Student: The target is an Ig-like domain-containing protein from Eupercaria, with this sequence: MELLPLLCLCLLTRSGVTSAQTNGPAPITVEEDRYVMLPCSLSNKEDITSGVFDWKKDGADAFFYANGQHSNTGRGGQIQQFKGRVFHFEDELKHGNASIIITNTKVADSGNYTCYFPKLQPPQTFKIELVVGEYVH

The binder is a nanobody that starts as: QVQLQESGGGLVQAGGSLRLSCAASGSLFGFLFTGWYRQAPGKEREFVAAIDSRGYADYADSVKGRFTISRDNAKNTVYLQMNSLKPEDTAVYYCAVFVQGGSVTAYWGQGTQVTVSS

Folding the sequences together gives this model.
């Protein structure tokens, strides 16, 4: 299960950009109209099925999960850009994995994502930069 | 529910080849992708190869150039052609299908043993 995100990243990366940062995973680069997994896993692998995790893109709501209810069941204020295109991995929640997959990627999905666990003690935040498609400079 | 049946495992000498098959049965749901994973004794299950609904394939670095994943849409079957096998490839190989609904769900086969003798 943990390798599913790597699979998506490998299939969707064009630039071959490699990075390792102390503040989280390297920037992720994918093409438009593909799939991308945004990784977010607790190192202690605690069960988060009854917990809360909150994904934002540049401060806007991308995906919200609380105790079995989530953006795709109508929970939270997911912005229109993401409706119907963002999914979590249900069977990974018991292993502390709050990763999401974005389908049919768009250039507008590029941005700075945060994955936030407000109910943990202490609360935890993970950061990822996503770059979709080729750029005109 | 998706049910998966692997076949094609066995004992082979190093440098040899095997072809694994994974036939899916059950009702149709949106398949996100289908893949092969393996687990050696005392190790975590690891990714080997996957192919998405558009035919795009990806591979673990340890198998690139030696393994090829393919699919037969008419038979709802995924194949893993394993060439230039090494003792390090010895593991139970599992087929998995990832189905998208309100979330992503994985369905796993029972596994098939691949043993590569030196």
């Amino acid at each position: 299960m943990e390798l599913l995100p790597l699979l998506c990243l490998c299939l969707l990366t064009r630039s071959g950009v490699t990075s390792a940062q102390t503040n989280g995973p390297a920037p992720i680069t994918v093409e438009e109209d593909r799939y991308v997994m945004l990784p977010c896993s607790l190192s202690n692998k605690e069960d988060i099925t009854s917990g809360v995790f909150d994904w934002k893109k540049d401060g806007a709501d991308a995906f919200f999960y609380a105790n079995g209810q989530h953006s795709n069941t109508g929970r939270g204020g997911q912005i229109q850009q993401f409706k119907g295109r963002v999914f979590h991995f249900e069977d990974e929640l018991k292993h502390g994995n709050a990763s999401i997959i974005i389908t049919n990627t768009k250039v507008a999905d590029s941005g700075n994502y945060t994955c936030y666990f407000p109910k943990l003690q202490p609360p935890q935040t993970f950061k990822i930069e996503l770059v979709v498609g080729e750029y005109v400079h | 529910q998706v049910q998966l049946q692997e076949s094609g495992g066995g004992l082979v000498q190093a440098g040899g080849s095997l072809r694994l098959s994974c036939a899916a049965s059950g009702s149709l749901f949106g398949f996100l992708f289908t893949g092969w994973y393996r687990q050696a004794p005392g190790k975590e299950r690891e990714f080997v190869a996957a192919i998405d609904s558009r035919g795009y394939a990806d591979y673990a670095d340890s198998v690139k150039g030696r393994f090829t994943i393919s699919r037969d849409n008419a038979k709802n079957t995924v194949y893993l052609q394993m060439n230039s096998l090494k003792p390090e490839d010895t593991a139970v190989y599992y087929c998995a299908v990832f189905v998208q609904g309100g979330s992503v769900t994985a369905y796993w086969g029972q596994g098939t043993q691949v043993t590569v003798s030196s």

Where is the site?

Tutor: It spans the target's leucine-rich N-terminal stretch, Asp33 to Tyr35, a loop around Asn72, Phe87 to Asp91, and Ile101. Numbering is sequential along each chain, not by an antibody scheme. All structures and outcomes here are computed, not measured.

Student: Judge the Gly102Met, Val104Ile variant: does binding drop?

Tutor: No, predicted binding climbs. The starting binder has no reliable placement, but now CDR3 settles. Met102 lies against target Asn72 and Thr73, while Ile104 meets target Phe87, Phe89 and Ile101 and pairs backbones with His88. Either added nonpolar side chain may help. This becomes the template, the design we build on.

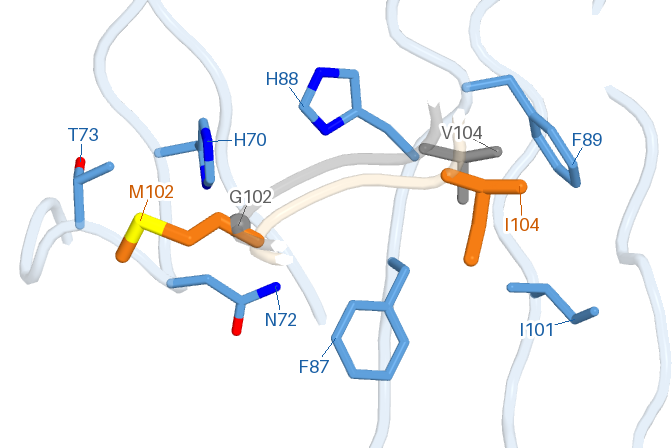
Val104Ile and Gly102Met, old side chains gray and new orange, with target Asn72, Phe87 and Phe89 in blue. Throughout, dashed lines are the polar contacts of just the one model drawn; only those that persist from model to model count as bonds in the text.

Student: Explain what Ser103Gly with Thr105Ile does to binding.

Tutor: It greatly impairs predicted binding, leaving no dependable pose. In the template, Ser103 rests on target His88 and Thr105 grazes target Asp91. Glycine may slacken CDR3, and isoleucine may suit an acidic neighbor poorly.

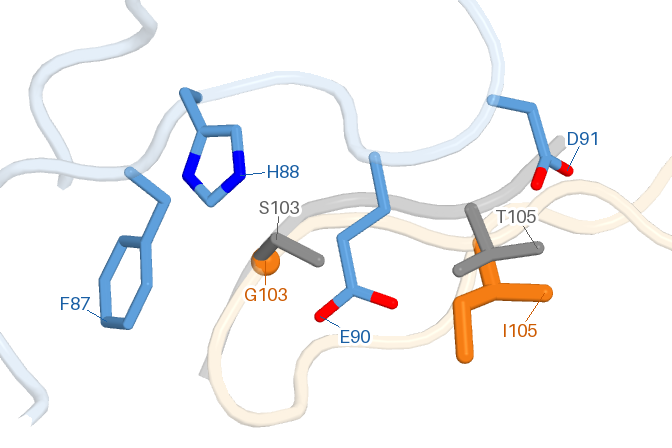
Ser103Gly and Thr105Ile beside target His88, Glu90 and Asp91.

Student: Do Leu32Val, Asp52Leu, Arg54Lys and Phe98Thr render the binder less effective?

Tutor: Yes, far less, by prediction. The template's Asp52 leans on target Tyr35, and its Arg54 forms a salt bridge with target Asp33; the other two make only light contact. The variant cannot be placed reliably, so the cause is unclear.

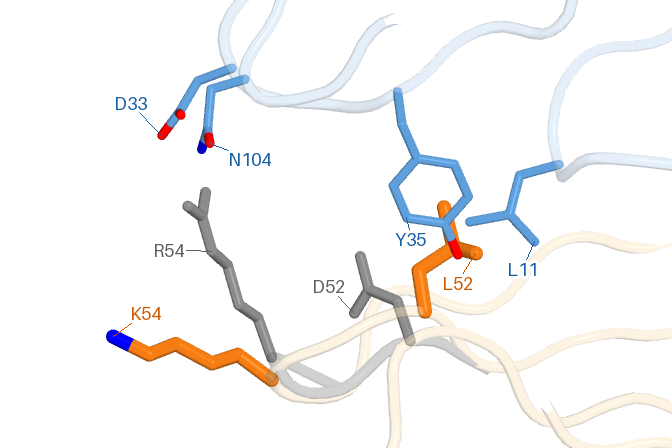
Arg54Lys and Asp52Leu, laid onto the earlier pose, near target Asp33 and Tyr35.

Student: Would you expect Ala50Trp and Asp58Trp to loosen the hold?

Tutor: No, the predicted hold is about unchanged. These CDR2 positions go from little contact to Trp50 touching target Met37 and Trp58 touching target Arg14 and Tyr35. But the binder shifts and its Phe33 leaves target Tyr35, perhaps canceling any gain. The template stays.

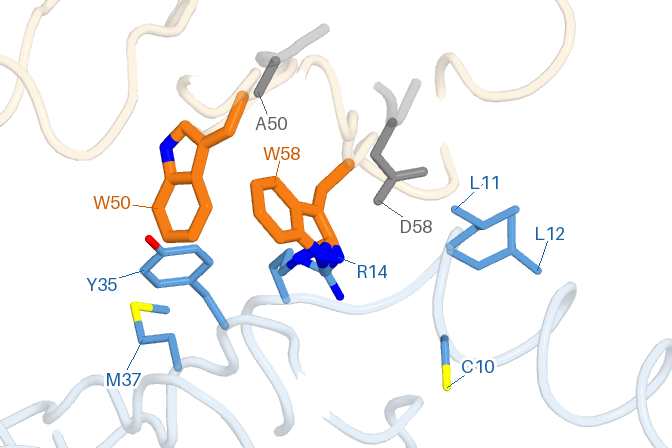
Asp58Trp and Ala50Trp with target Arg14, Tyr35 and Met37.

Student: Do Ile51Phe, Asp52Tyr, Tyr56Phe and Phe98Leu confer improved recognition?

Tutor: No, predicted recognition worsens sharply, and the placement becomes uncertain. The template's Asp52 and Tyr56 lie against target Tyr35 and Arg34. New rings might crowd CDR2, but no substitution is isolated.

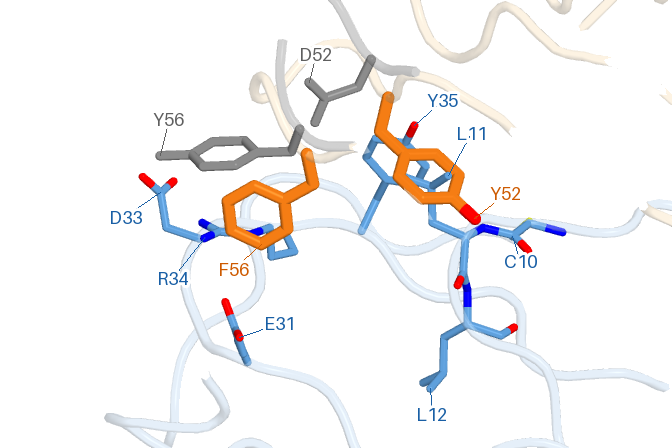
Asp52Tyr and Tyr56Phe, laid onto the earlier pose, near target Arg34 and Tyr35.

Student: Is the Asp58Met, Phe98Tyr, Gln100Arg, Thr105Arg variant a weaker or stronger partner?

Tutor: Stronger, the prediction suggests. In a shifted pose, Met58 reaches target Cys10, Leu11 and Arg14, where aspartate only brushed Leu12. Tyr98 rests on target Leu7 and Phe89, Arg100 keeps the contact with target Phe87, and Arg105 forms a salt bridge with target Asp91. Both nonpolar fit and charge pairing plausibly contribute. All four enter the template.

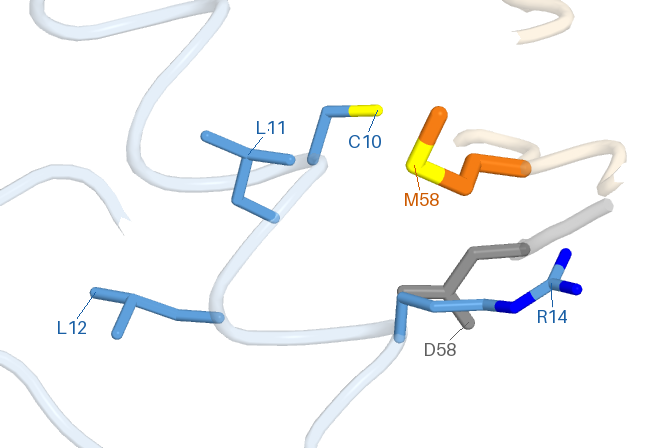
Asp58Met with target Cys10, Leu11, Leu12 and Arg14.

Student: Judge the Arg54Lys, Ile104Leu variant: does binding drop?

Tutor: Yes, predicted binding drops steeply. Lys54 keeps the salt bridge to target Asp33 but loses arginine's hydrogen bond to its backbone. Leu104 keeps isoleucine's partners, yet the pose shifts and binder Phe33 and Met58 leave target Leu11. Either change could be responsible.

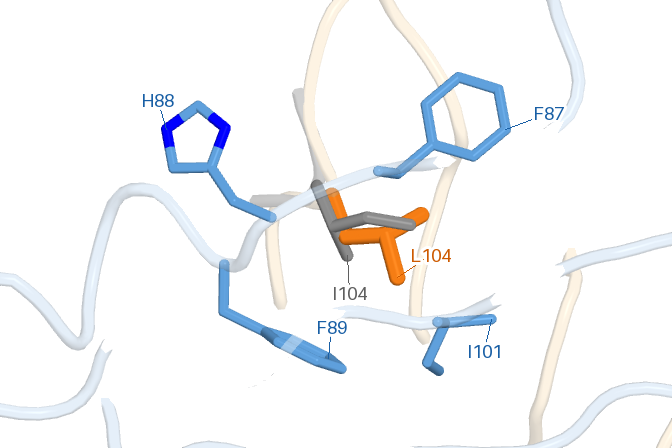
Ile104Leu among target Phe87, Phe89 and Ile101.

Student: Explain what Met58Trp with Ile104Leu does.

Tutor: It severely impairs predicted binding, and no clear pose emerges. Met58 faced target Cys10, Leu11 and Arg14, and Ile104 the target's Phe87 patch. Tryptophan at 58 was tolerated in an earlier background, so suspicion falls on leucine's different branching, without proof.

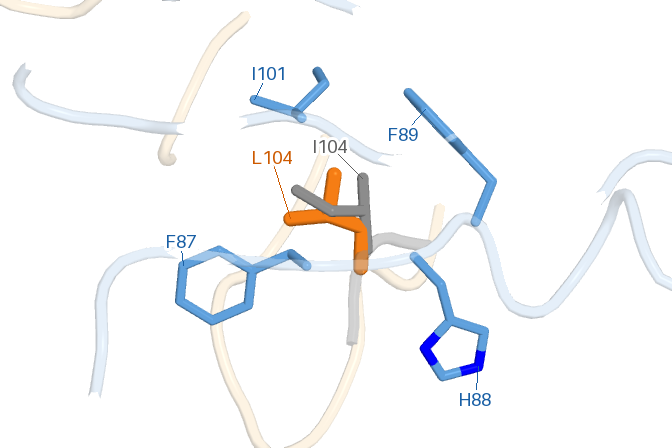
Ile104Leu with target Phe87, His88, Phe89 and Ile101.

Student: Do Arg54Lys, Tyr56Val, Tyr98Thr and Ile104Tyr render the binder less effective?

Tutor: Yes, much less in the prediction, which finds no settled placement. Valine cannot make a side-chain hydrogen bond to replace Tyr56's bond with target Arg34, threonine offers target Phe89 less surface than Tyr98, and tyrosine may be too bulky at 104.

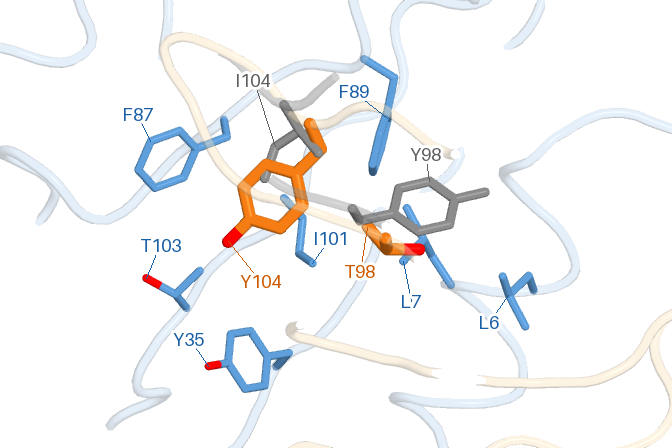
Ile104Tyr and Tyr98Thr near target Leu7, Phe87 and Phe89.

Student: Would you expect Phe29Ser, Phe31Val, Arg54Phe and Ala57Thr to loosen the hold?

Tutor: No, this step tightens the predicted hold. Arg54 paired with target Asp33 but sat near the target's positive Arg34. Phe54 instead lies against target Arg34 and Tyr35, plausibly trading repulsion for aromatic packing. The other three new residues make no steady contact, though they could act indirectly. All four join the template.

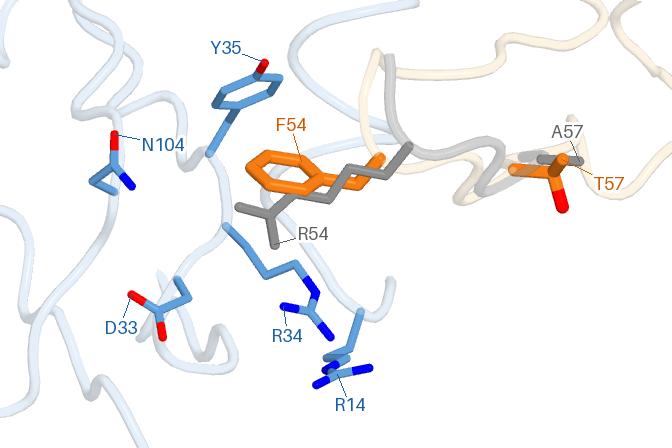
Arg54Phe and Ala57Thr with target Arg14, Asp33, Arg34 and Tyr35.

Student: Do Ile51Leu and Asp52Ser confer improved recognition?

Tutor: No; predicted recognition is essentially unaffected. Neither position has a steady contact in the template. Ser52 now skims target Leu12 and Tyr35, and binder Leu32 gains a backbone hydrogen bond to that tyrosine, but some contacts with the target's N-terminal leucines disappear. The template stays.

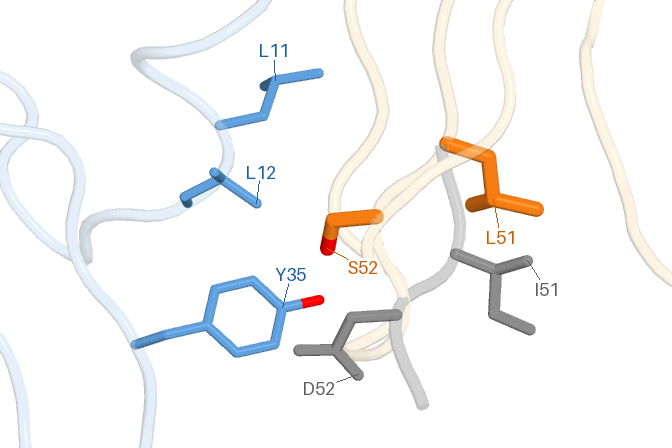
Asp52Ser and Ile51Leu near target Leu11, Leu12 and Tyr35.

Student: Is the Phe54Gly, Met58Thr, Gly101Asp, Met102Gly variant a weaker or stronger partner?

Tutor: Far weaker, it appears from the prediction. Gly54 loses target Arg34 and Tyr35, Thr58 touches target Cys10 instead of Leu11, and Asp101 finds no steady partner. Gly102 retains only the backbone hydrogen bond to target Asn72. Lost side-chain packing is the likely cost.

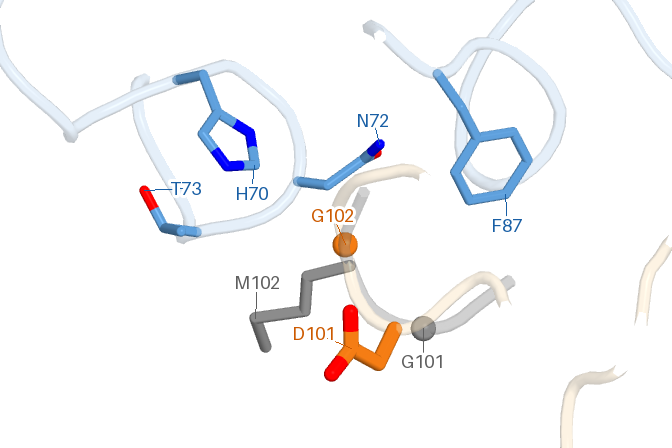
Met102Gly and Gly101Asp with target Asn72, Thr73 and Phe87.

Student: Judge the Gly30Asn, Ile51Leu, Asp52Ser, Ala106Thr variant: does binding drop?

Tutor: No, predicted binding climbs, and this becomes the template. The contacts hardly explain why: binder positions 30, 51 and 52 have no steady partner, and Thr106 keeps alanine's backbone hydrogen bond to target Asp91. Framework Arg45 does gain target Met1. Since Ile51Leu with Asp52Ser was neutral, Gly30Asn or Ala106Thr probably matters.

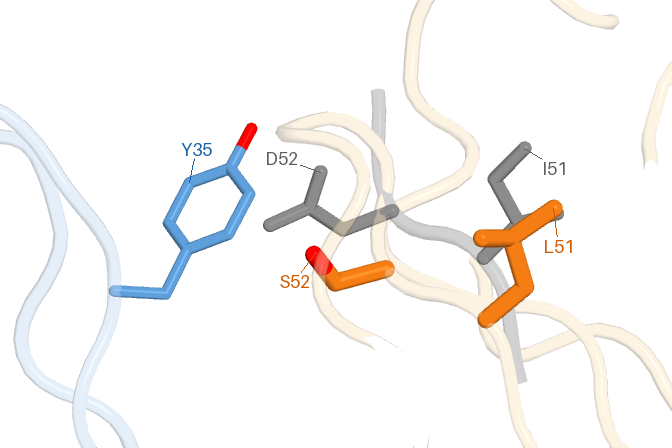
Asp52Ser and Ile51Leu beside target Tyr35.

Student: Explain what Phe33Tyr, Phe54Trp, Arg100Ile and Ser103Arg do.

Tutor: They badly impair predicted binding, leaving the pose unresolved. Each alters a contact: Phe33 with target Leu9 and Ile101, Phe54 with target Arg34 and Tyr35, Arg100 with target Phe87, and Ser103 with target His88 and Glu90. The larger replacements may not fit.

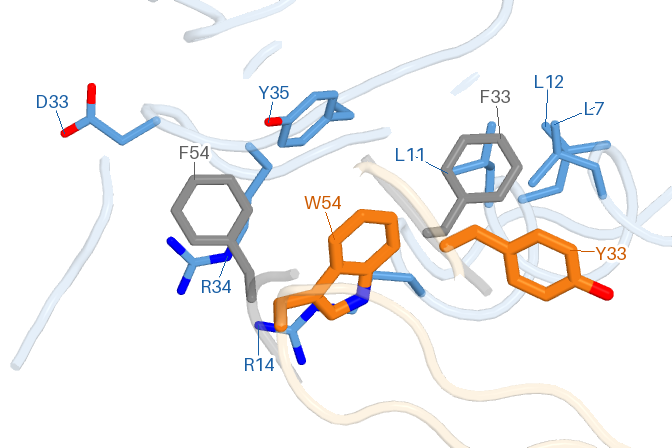
Phe33Tyr and Phe54Trp near target Leu11, Arg34 and Tyr35.

Student: Do Leu32Met and Arg100Pro render the binder less effective?

Tutor: Yes, it is predicted to be far less effective, with no trustworthy placement. The template's Leu32 touches target Tyr35, and its Arg100 touches target Phe87. Proline may distort the CDR3 backbone, though methionine could share the blame.

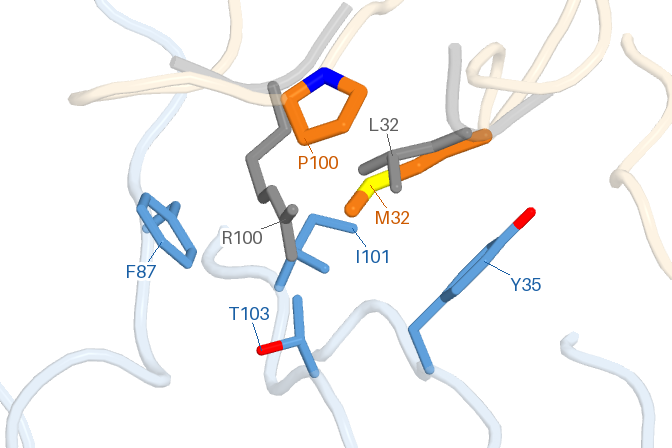
Leu32Met and Arg100Pro with target Tyr35 and Phe87.

Student: Would you expect Leu32Tyr, Phe54Glu, Met58Tyr and Ile104Val to loosen the hold?

Tutor: Yes, the predicted hold loosens greatly, and no convincing pose remains. All four replace nonpolar contact residues. Glutamate may be repelled by target Asp33, and valine may underfill the patch at target Phe87, Phe89 and Ile101, but the effects cannot be separated.

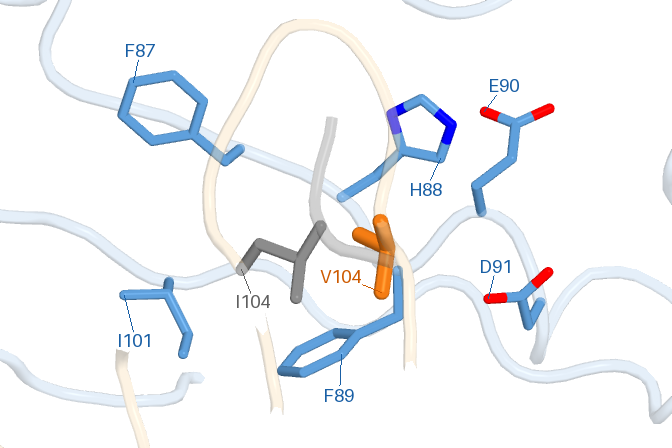
Ile104Val, laid onto the earlier pose, among target Phe87, Phe89 and Ile101.

Student: Which design comes out best?

Tutor: The template from the step adding Gly30Asn, Ile51Leu, Asp52Ser and Ala106Thr. Its interface is confidently modelled, and its predicted binding is far better than the start's. Its sequence is: QVQLQESGGGLVQAGGSLRLSCAASGSLSNVLFTGWYRQAPGKEREFVAALSSFGYTMYADSVKGRFTISRDNAKNTVYLQMNSLKPEDTAVYYCAVYVRGMSIRTYWGQGTQVTVSS

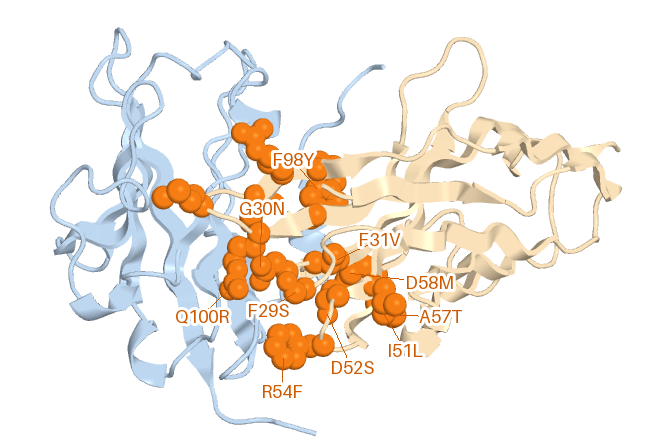
The final complex, target pale blue and binder pale orange, with side chains that differ from the start as orange spheres.

Student: What does this target want from a binder?

Tutor: The predictions favor a CDR3 that pairs its backbone with target His88 and Glu90 and sets isoleucine at 104 against target Phe87, Phe89 and Ile101. Around it, they favor methionine at 102 for the target's Asn72 loop, small, polar serine at 103 and arginine at 105 by the target's acidic Glu90 and Asp91, and an aromatic at 98 and a long side chain at 100 beside the two phenylalanines.

Elsewhere, they favor nonpolar Leu32 and Phe54 against target Tyr35, hydrogen bonds from Ser53 and Tyr56 to target Tyr35 and Arg34, and nonpolar Phe33 and Met58 on the target's N-terminal leucines.

They disfavor replacing binder Ile104, stripping contact residues to glycine, lysine at 54 and proline at 100. Those substitutions always come with others, so each warning is an inference.